# Design review: a nanobody against a head-tail adaptor protein from *Stenotrophomonas*

The most distinctive feature of this site is an arginine near the end of the target's last strand. It offers a positive charge beside a patch of leucine, isoleucine and tryptophan, so a binder has to satisfy a charge and cover a greasy surface at once. The target is a head-tail adaptor protein, possibly one domain of it. No binding measurement supports anything below: structures and outcomes alike are computed predictions.

Target sequence: MSAKNLRIKLFKPTTTRDDYGEEVEAFTEAGEVWAADEPLSLRSTSAVLGVGAGALNAPDLRWMTVRVNQDIQPGWRVARTTGRDADKQLLVIAVRASKSPLDMHLIARLQHG

Starting nanobody: QVQLVESGGGLVQAGGSLRLSCAASRSNVRILLMGWYRQAPGKQRELVADILSNGFTNYADSVKGRFTIARDNAKNTAYLQMNSLKPEDTAVYYCNALIADDEYELLWGQGTQVTVSS

Predicted starting complex, target first:
């Protein structure tokens, strides 16, 4: 049971045009929501042939939990509003239902690293 | 049960090149992301590069312009071309893959040593 103690900003991908009329991707802020933010590495396995994973860590991959939102989908971006990495954008690469019907999970990847 | 088979690595002089490979043991599994992290002694593990199934890439600033990640989705294999290697690139390089089954699973390879001598 994860407490949603962090505000995240949501960004919806939109299409705009460059100086030549070509479509390019941009992002429009689509509000803020409460979230829990955990390392995706907590869901890691060390099924490598006889080698323990130990404290394997992928800090750029996040497992975030938010209240169910029908609009958020892969391709959206999110940004944490506080902490060391505040305002850095993460790309939503997957969304999943939670065991709780009130929640959903986002797998997010920190852009640039 | 999917496993990651790593290859490549070794000793190379500064300015040289190496190519790492990371292959999933099965090709009929959906992998959302493949990538490499590295860890030098006494340092925290850091992202090097990753690549999504749609080809979208992400690079750490320290390797951008020198390293290139690519993947072959049919073989569920990723490649990391490392050019213009520097002594500070010396580390154990670990590949990972995010498997999208009924539940998400982040798999790690055993790691391969890359040593760049001056």
């Amino acid at each position: 049971m994860s407490a949603k103690n962090l505000r995240i900003k949501l960004f919806k991908p939109t299409t705009t045009r460059d100086d030549y009329g070509e479509e390019v991707e941009a992002f429009t802020e689509a509000g803020e929501v409460w979230a829990a933010d955990e390392p995706l590495s907590l869901r890691s396995t060390s099924a490598v042939l006889g080698v323990g994973a130990g404290a394997l860590n992928a800090p750029d991959l996040r497992w975030m939990t938010v209240r169910v939102n029908q609009d958020i989908q892969p391709g959206w971006r999110v940004a944490r509003t506080t902490g060391r990495d505040a305002d850095k954008q993460l790309l939503v690469i997957a969304v999943r239902a939670s065991k709780s019907p009130l929640d959903m999970h986002l797998i997010a990847r920190l852009q640039h690293g | 049960q999917v496993q990651l088979v790593e290859s490549g690595g070794g000793l190379v002089q500064a300015g040289g090149s190496l190519r790492l490979s990371c292959a999933a043991s099965r090709s009929n599994v959906r992998i959302l992301l493949m990538g490499w992290y590295r860890q030098a002694p006494g340092k925290q593990r850091e992202l090097v590069a990753d690549i999504l199934s749609n080809g979208f890439t992400n690079y750490a600033d320290s390797v951008k312009g020198r390293f290139t990640i690519a993947r072959d989705n049919a073989k569920n294999t990723a490649y990391l071309q490392m050019n213009s290697l520097k002594p500070e690139d010396t580390a154990v390089y670990y590949c990972n893959a995010l498997i999208a089954d009924d539940e998400y699973e982040l798999l790690w390879g055993q790691g391969t040593q890359v040593t760049v001598s001056s």

Numbering simply counts along each chain. The arginine is target R109. In the starting model, binder D50 in CDR2 formed a salt bridge with it, while L33 in CDR1 and L52 and N58 in CDR2 lay against it. From CDR3, L98, Y104 and L106 covered target L40, L61, W63 and I107. Framework residues Y37, R45, L47 and W108 lined the edge around target L56 to D60.

## 1. L32I + L52M + F56Y + L107V

These replacements spanned all three loops. L32 (CDR1) grazed target I93 and A94, L52 (CDR2) lay against I93 and R109, F56 (CDR2) brushed R109, and L107 (CDR3) brushed T45. Predicted affinity fell sharply, and the parent sequence stayed as it was. The model gave no trustworthy placement for the variant, so there are no new contacts to read. All four changes were modest in chemistry, and the contacts do not show which one mattered.

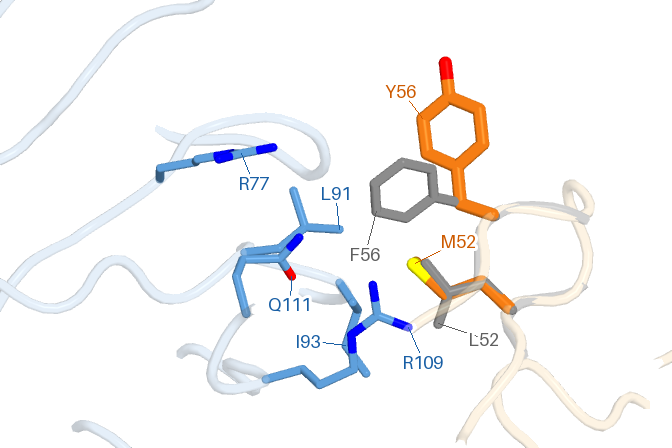
Close-up of L52M and F56Y, laid onto the earlier pose, with the old side chains gray, the new ones orange and target residues including I93 and R109 blue. Dashes in these pictures mark polar contacts in a single prediction; a bond that most other predictions lack is treated as absent in the text.

## 2. R30S + Y104F + L106A

R30 (CDR1) had no steady contact. In CDR3, Y104 lay against target W63, A94, R96 and I107, and L106 against L61. The combination was much less likely to bind, by the model, and was not carried forward. No reliable pose came with it. One plausible contributor is L106A, since alanine offers less apolar surface to L61, but the trio was never separated.

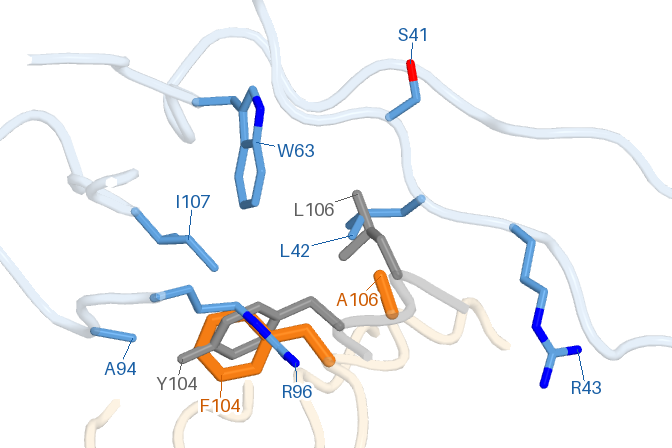
Close-up of Y104F and L106A near target W63, R96 and I107.

## 3. T57Q + Y104F + L106R

T57 (CDR2) only brushed target R109; Y104 and L106 held the CDR3 contacts described in step 2. This set was computed to be strongly unfavorable, and the parent sequence was kept. The variant's position could not be modelled with confidence. L106R probably contributed, because it set a charged side chain where leucine had met the apolar L61.

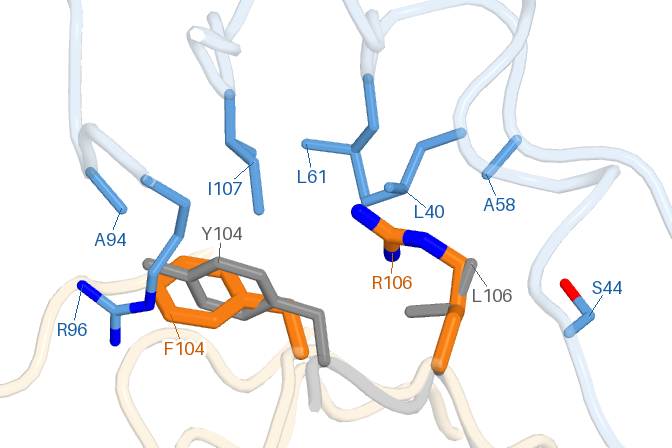
Close-up of Y104F and L106R, laid onto the earlier pose, near target L61, R96 and I107.

## 4. F56E + L98I + Y104S

F56 in CDR2 merely brushed target R109. In CDR3, L98 lay against L40 and I107, and Y104 covered W63, A94, R96 and I107. Predicted binding was improved, and all three replacements were carried into a new parent sequence. E56 now formed a salt bridge with R109 and a hydrogen bond to Q111. I98 reached L61 as well as L40 and I107, while S104 exchanged broad packing for a hydrogen bond to R96 and contact with I107. The acid at 56 suits the positive R109, a likely share of the gain, though the three were not tested apart.

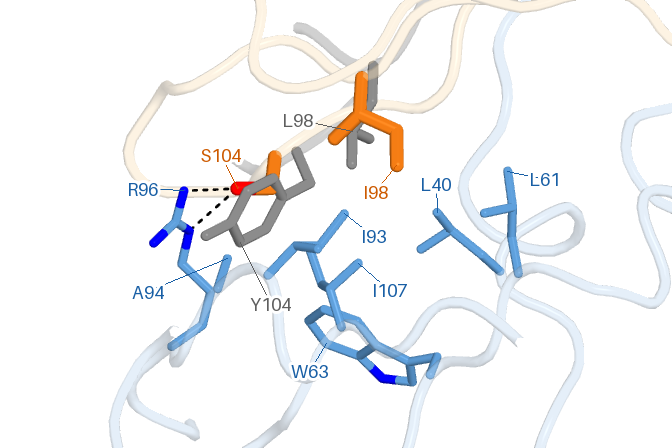
Close-up of L98I and Y104S near target L40, L61, R96 and I107.

## 5. E56D + N58M + N96S + S104P

In CDR2, E56 held its salt bridge with target R109 and its bond to Q111, and N58 lay against R109 and H112 with side-chain hydrogen bonds to the backbone of L110 and H112. In CDR3, N96 brushed A58 and L61, and S104 bonded R96 and touched I107. Computed binding went up again, and all four replacements joined the parent sequence. D56 kept the salt bridge but not the Q111 bond. M58 gave up its hydrogen bonds and lay against R109, Q111 and H112; S96 had no steady contact. P104 covered W63, R96 and I107, with a backbone hydrogen bond to R43. Framework Y37 gained a hydrogen bond to D60, although D50 now sat near that like-charged residue. Added apolar contact from M58 and P104 may have helped; the credit remains shared.

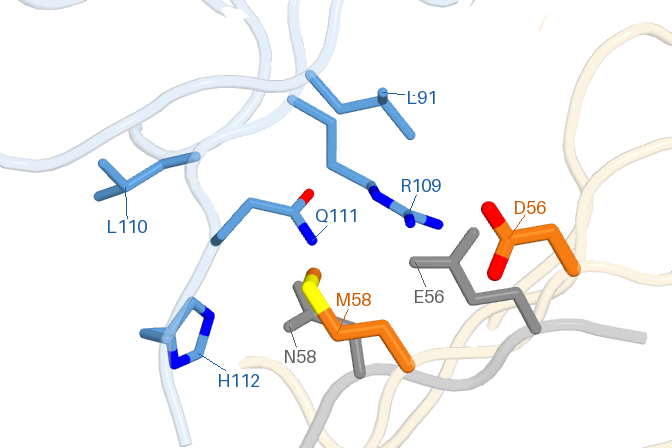
Close-up of E56D and N58M near target R109, Q111 and H112.

## 6. M58F + I98L + L106F

M58 lay against target R109, Q111 and H112, and I98 against L40, L61 and I107. L106 packed on L40, S41 and L61, with backbone hydrogen bonds to R43 and S44. Predicted affinity dropped steeply, so the parent sequence was retained. Here a pose was available. F58 lost Q111, L98 kept only I107, and F106 shifted to L42, A58 and L61, losing the S44 bond. Y37 also lost its contacts with A58 and D60. The bulkier phenylalanines may have fitted less well, but the three changes cannot be ranked.

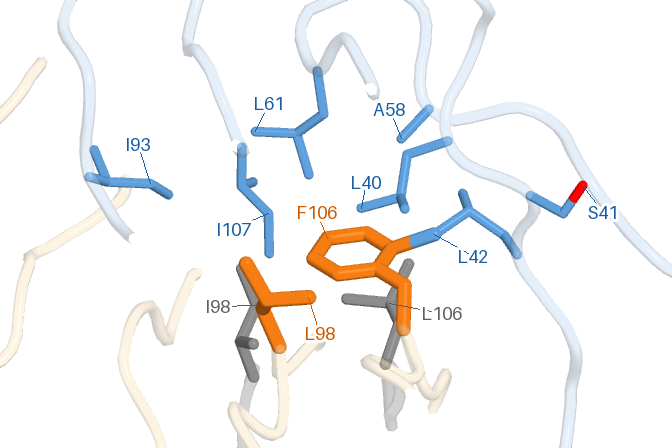
Close-up of I98L and L106F near target L40, L42, L61 and I107.

## 7. T57D + M58Y + P104E + E105H

T57 had no steady contact, and M58 covered target R109, Q111 and H112. P104 lay against W63, R96 and I107, and E105 (CDR3) hydrogen-bonded T45. The model rated this set far less likely to bind, leaving the parent sequence in place. Its placement was too uncertain to interpret. P104E may have hurt by putting a charge where proline had met W63 and I107.

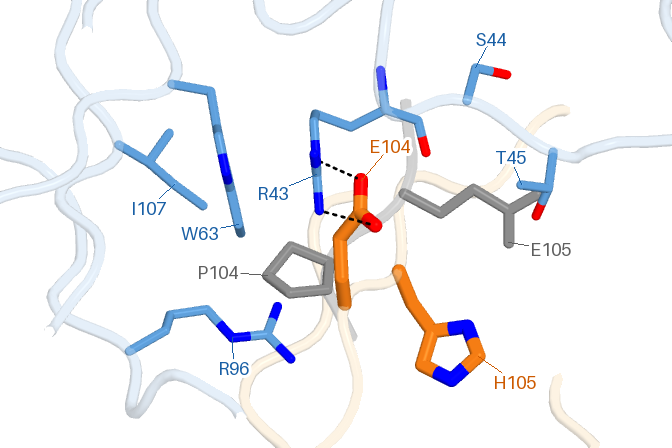
Close-up of P104E and E105H near target R43, T45, W63 and I107.

## 8. A100K + D101W + E105D

All three positions are in CDR3. A100 brushed target R96, D101 made a backbone hydrogen bond to R96, and E105 bonded T45. Computed binding went down by a wide margin, and nothing was carried forward. No dependable pose emerged. Large side chains replaced small ones at 100 and 101, which may have crowded the loop; the contacts alone do not settle it.

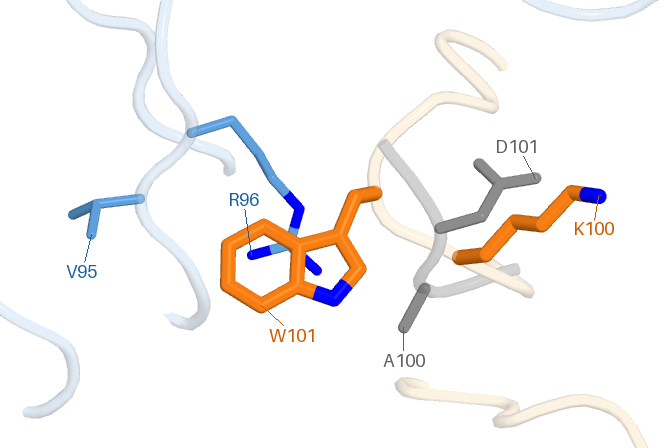
Close-up of A100K and D101W, laid onto the earlier pose, near target V95 and R96.

## 9. D50P + I98D + E103T + E105D

D50 held a salt bridge with target R109 despite lying near D60. I98 sat among L40, L61 and I107, E103 (CDR3) formed a salt bridge with R43, and E105 bonded T45. Predicted binding was greatly reduced, and the parent sequence stood. The model could not place this variant convincingly. Two acids that had faced arginines were gone, and I98D put a charge among apolar residues; any of these could plausibly have contributed.

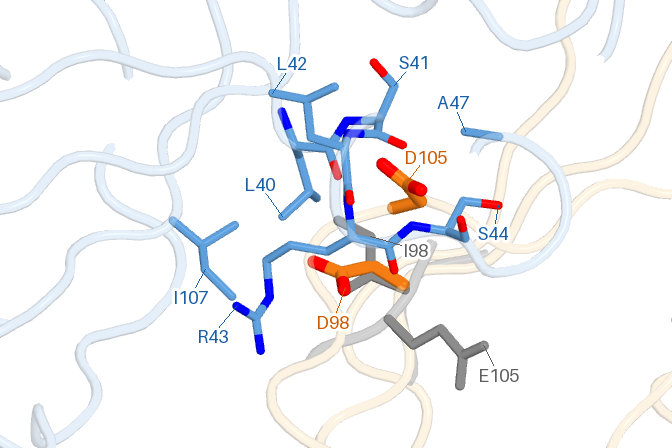
Close-up of I98D and E105D, laid onto the earlier pose, near target L40, R43 and I107.

## 10. M58E + D101S + E105T + L106A

M58 covered target R109, Q111 and H112; D101 met R96 through its backbone; E105 bonded T45; and L106 packed on L40, S41 and L61. The set was computed to be highly unfavorable and was dropped. Its pose was not reliable enough to describe. As in step 2, L106A reduced the apolar surface available to the target's leucines, a likely but unisolated cost.

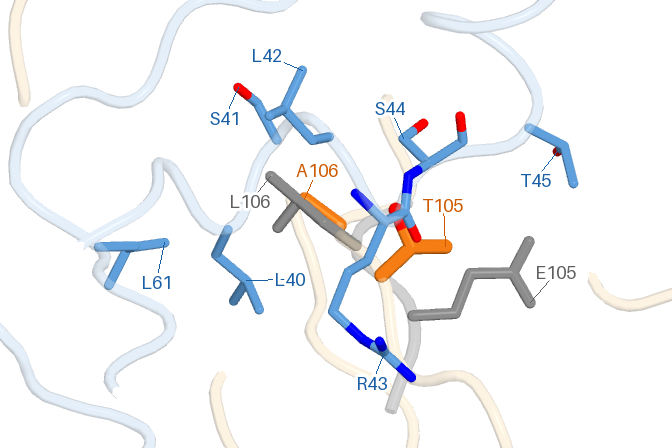
Close-up of E105T and L106A, laid onto the earlier pose, near target L40, T45 and L61.

## 11. D50E + L52E + T57I + E103Y

D50 formed its salt bridge with target R109, L52 lay against I93, T57 had no steady contact, and E103 paired with R43. Predicted affinity fell heavily, and the parent sequence went on unaltered. No pose could be trusted. L52E probably suited the site badly, since it offered a charge to the apolar I93, and E103Y removed the acid facing R43.

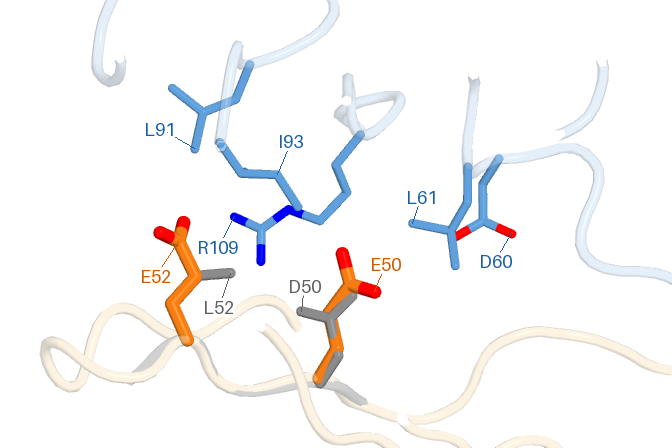
Close-up of D50E and L52E, laid onto the earlier pose, near target D60, I93 and R109.

## 12. D50E + L52I + D56V + I98N

D50 and D56 both formed salt bridges with target R109, L52 lay against I93, and I98 sat among L40, L61 and I107. By the model, the variant was much less likely to bind, and the parent sequence was unchanged. Its placement remained unresolved. D56V removed a charge that R109 could pair with, and I98N put a polar group in an apolar pocket; either may have contributed.

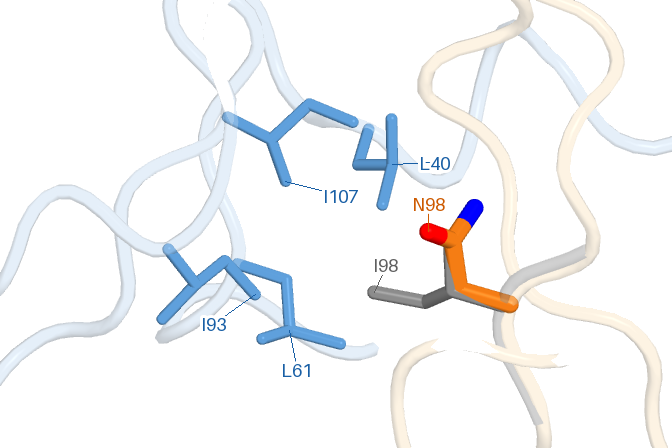
Close-up of I98N, laid onto the earlier pose, near target L40, L61, I93 and I107.

## 13. L32S + L52F + D56A

L32 grazed target I93, A94 and I107, L52 lay against I93, and D56 paired with R109. Computed binding dropped markedly, so none of the three was kept. The model offered no firm pose. The loss of the acid at 56 is a reasonable suspect, because alanine cannot pair with R109.

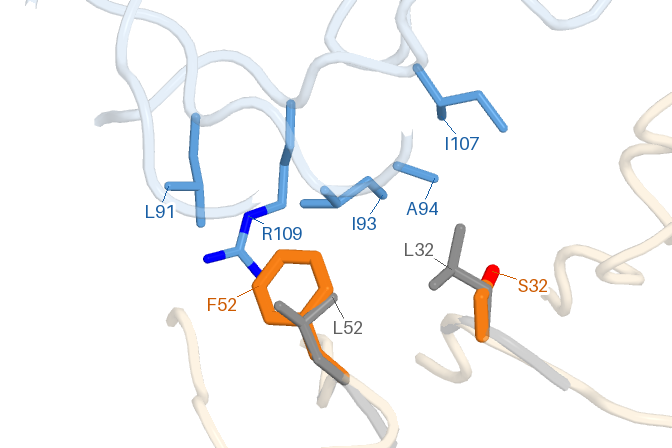
Close-up of L32S and L52F, laid onto the earlier pose, near target I93, A94 and R109.

## 14. L32F + D56E + M58N + E105T

L32 grazed target I93, A94 and I107, D56 paired with R109, M58 covered R109, Q111 and H112, and E105 bonded T45. Predicted binding was sharply reduced, and the parent sequence remained. This time the contacts could be read. F32 lay against A94 and R96, and E56 preserved the salt bridge, so losing that bridge does not explain the result. N58 touched only R109, T105 merely brushed T45, and Y37 lost D60. The smaller, more polar N58 may have covered less of the surface.

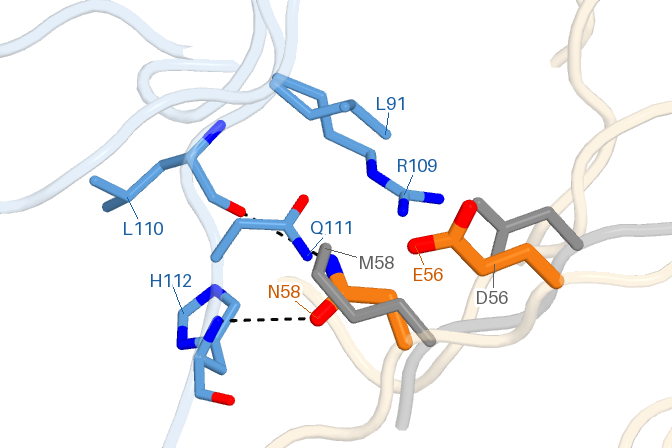
Close-up of D56E and M58N near target R109, Q111 and H112.

## 15. L32M + L52F + D56Y

The same three positions as in step 13 were involved, with L32 near target I93, A94 and I107, L52 on I93, and D56 paired with R109. The combination was computed to be strongly unfavorable, and the parent sequence was kept. No confident placement was obtained. D56Y again removed the negative charge facing R109, a likely contributor.

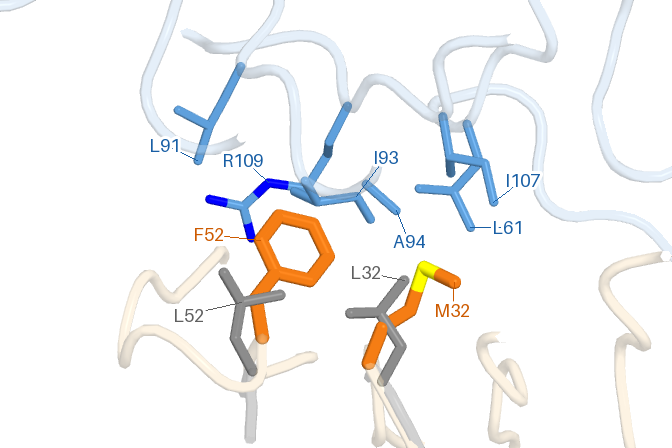
Close-up of L32M and L52F near target I93, A94 and R109.

## 16. L32K + D56Y + I98A + L106Y

L32 grazed target I93, A94 and I107; D56 paired with R109; I98 sat among L40, L61 and I107; and L106 packed on L40, S41 and L61 with backbone bonds to R43 and S44. Predicted affinity fell far, and no replacement was carried forward. The modelled binder had moved to a different pose: K32 met Q73 and P74, Y56 lay on A26, F27 and R77, A98 touched P74, and Y106 met L49 and I93. Losing the acid at 56 and apolar bulk at 98 may have loosened its hold on the original site.

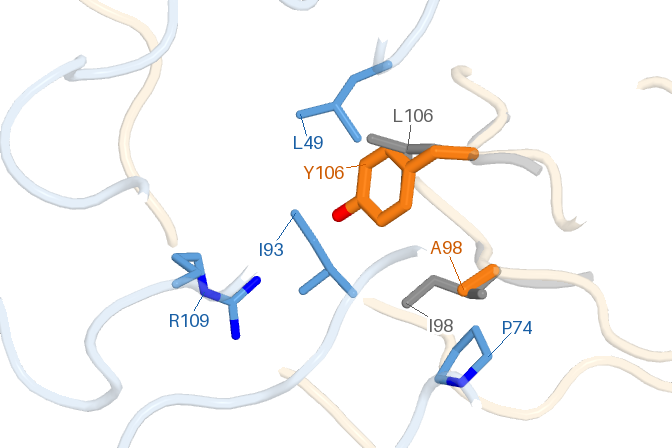
Close-up of I98A and L106Y, with the old binder laid onto the new pose, near target L49, P74, I93 and R109.

## The final sequence and what this target wants

The best design was the parent sequence set in step 5. It differs from the start by F56D, N58M, N96S, L98I and Y104P.

Final nanobody: QVQLVESGGGLVQAGGSLRLSCAASRSNVRILLMGWYRQAPGKQRELVADILSNGDTMYADSVKGRFTIARDNAKNTAYLQMNSLKPEDTAVYYCSAIIADDEPELLWGQGTQVTVSS

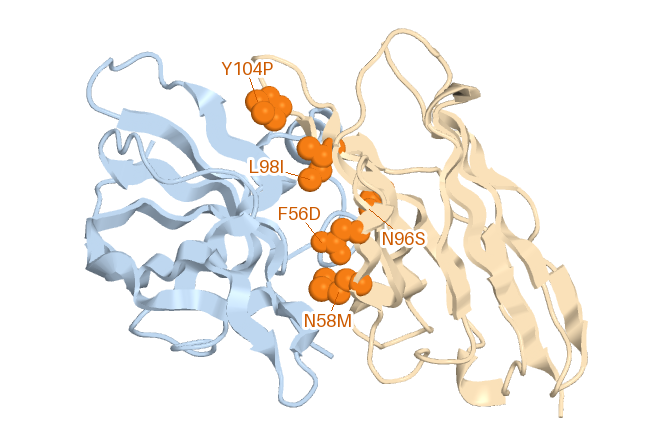
The whole final complex, with the target pale blue, the binder pale orange and the side chains that differ from the start shown as orange spheres.

The predictions favor an acid at binder position 56 facing target R109. Both glutamate and aspartate appeared in improved designs, while valine, alanine and tyrosine appeared only in failures. An acid there is not sufficient, as step 14 showed. D50 also pairs with R109, and sets containing proline or glutamate at that position fared badly.

In CDR3, the model favors medium-sized apolar side chains over target L40, L61 and I107. Isoleucine at 98 and leucine at 106 belong to the best design; sets with a polar, charged or smaller residue at 98, or with alanine, arginine, phenylalanine or tyrosine at 106, were predicted to be far worse. Leucine at 98 served in the starting design, but returning to it in step 6 accompanied a loss. Proline at 104 fits beside W63 and I107, and methionine at 58 covers R109, Q111 and H112.

E103 and E105 are best left alone, given their contacts with R43 and T45, as is L52 against I93. Every set that altered them lost predicted affinity, even when the change was mild. Because replacements were always tested together, these are preferences, not proven rules, and single replacements would be the clearest next test.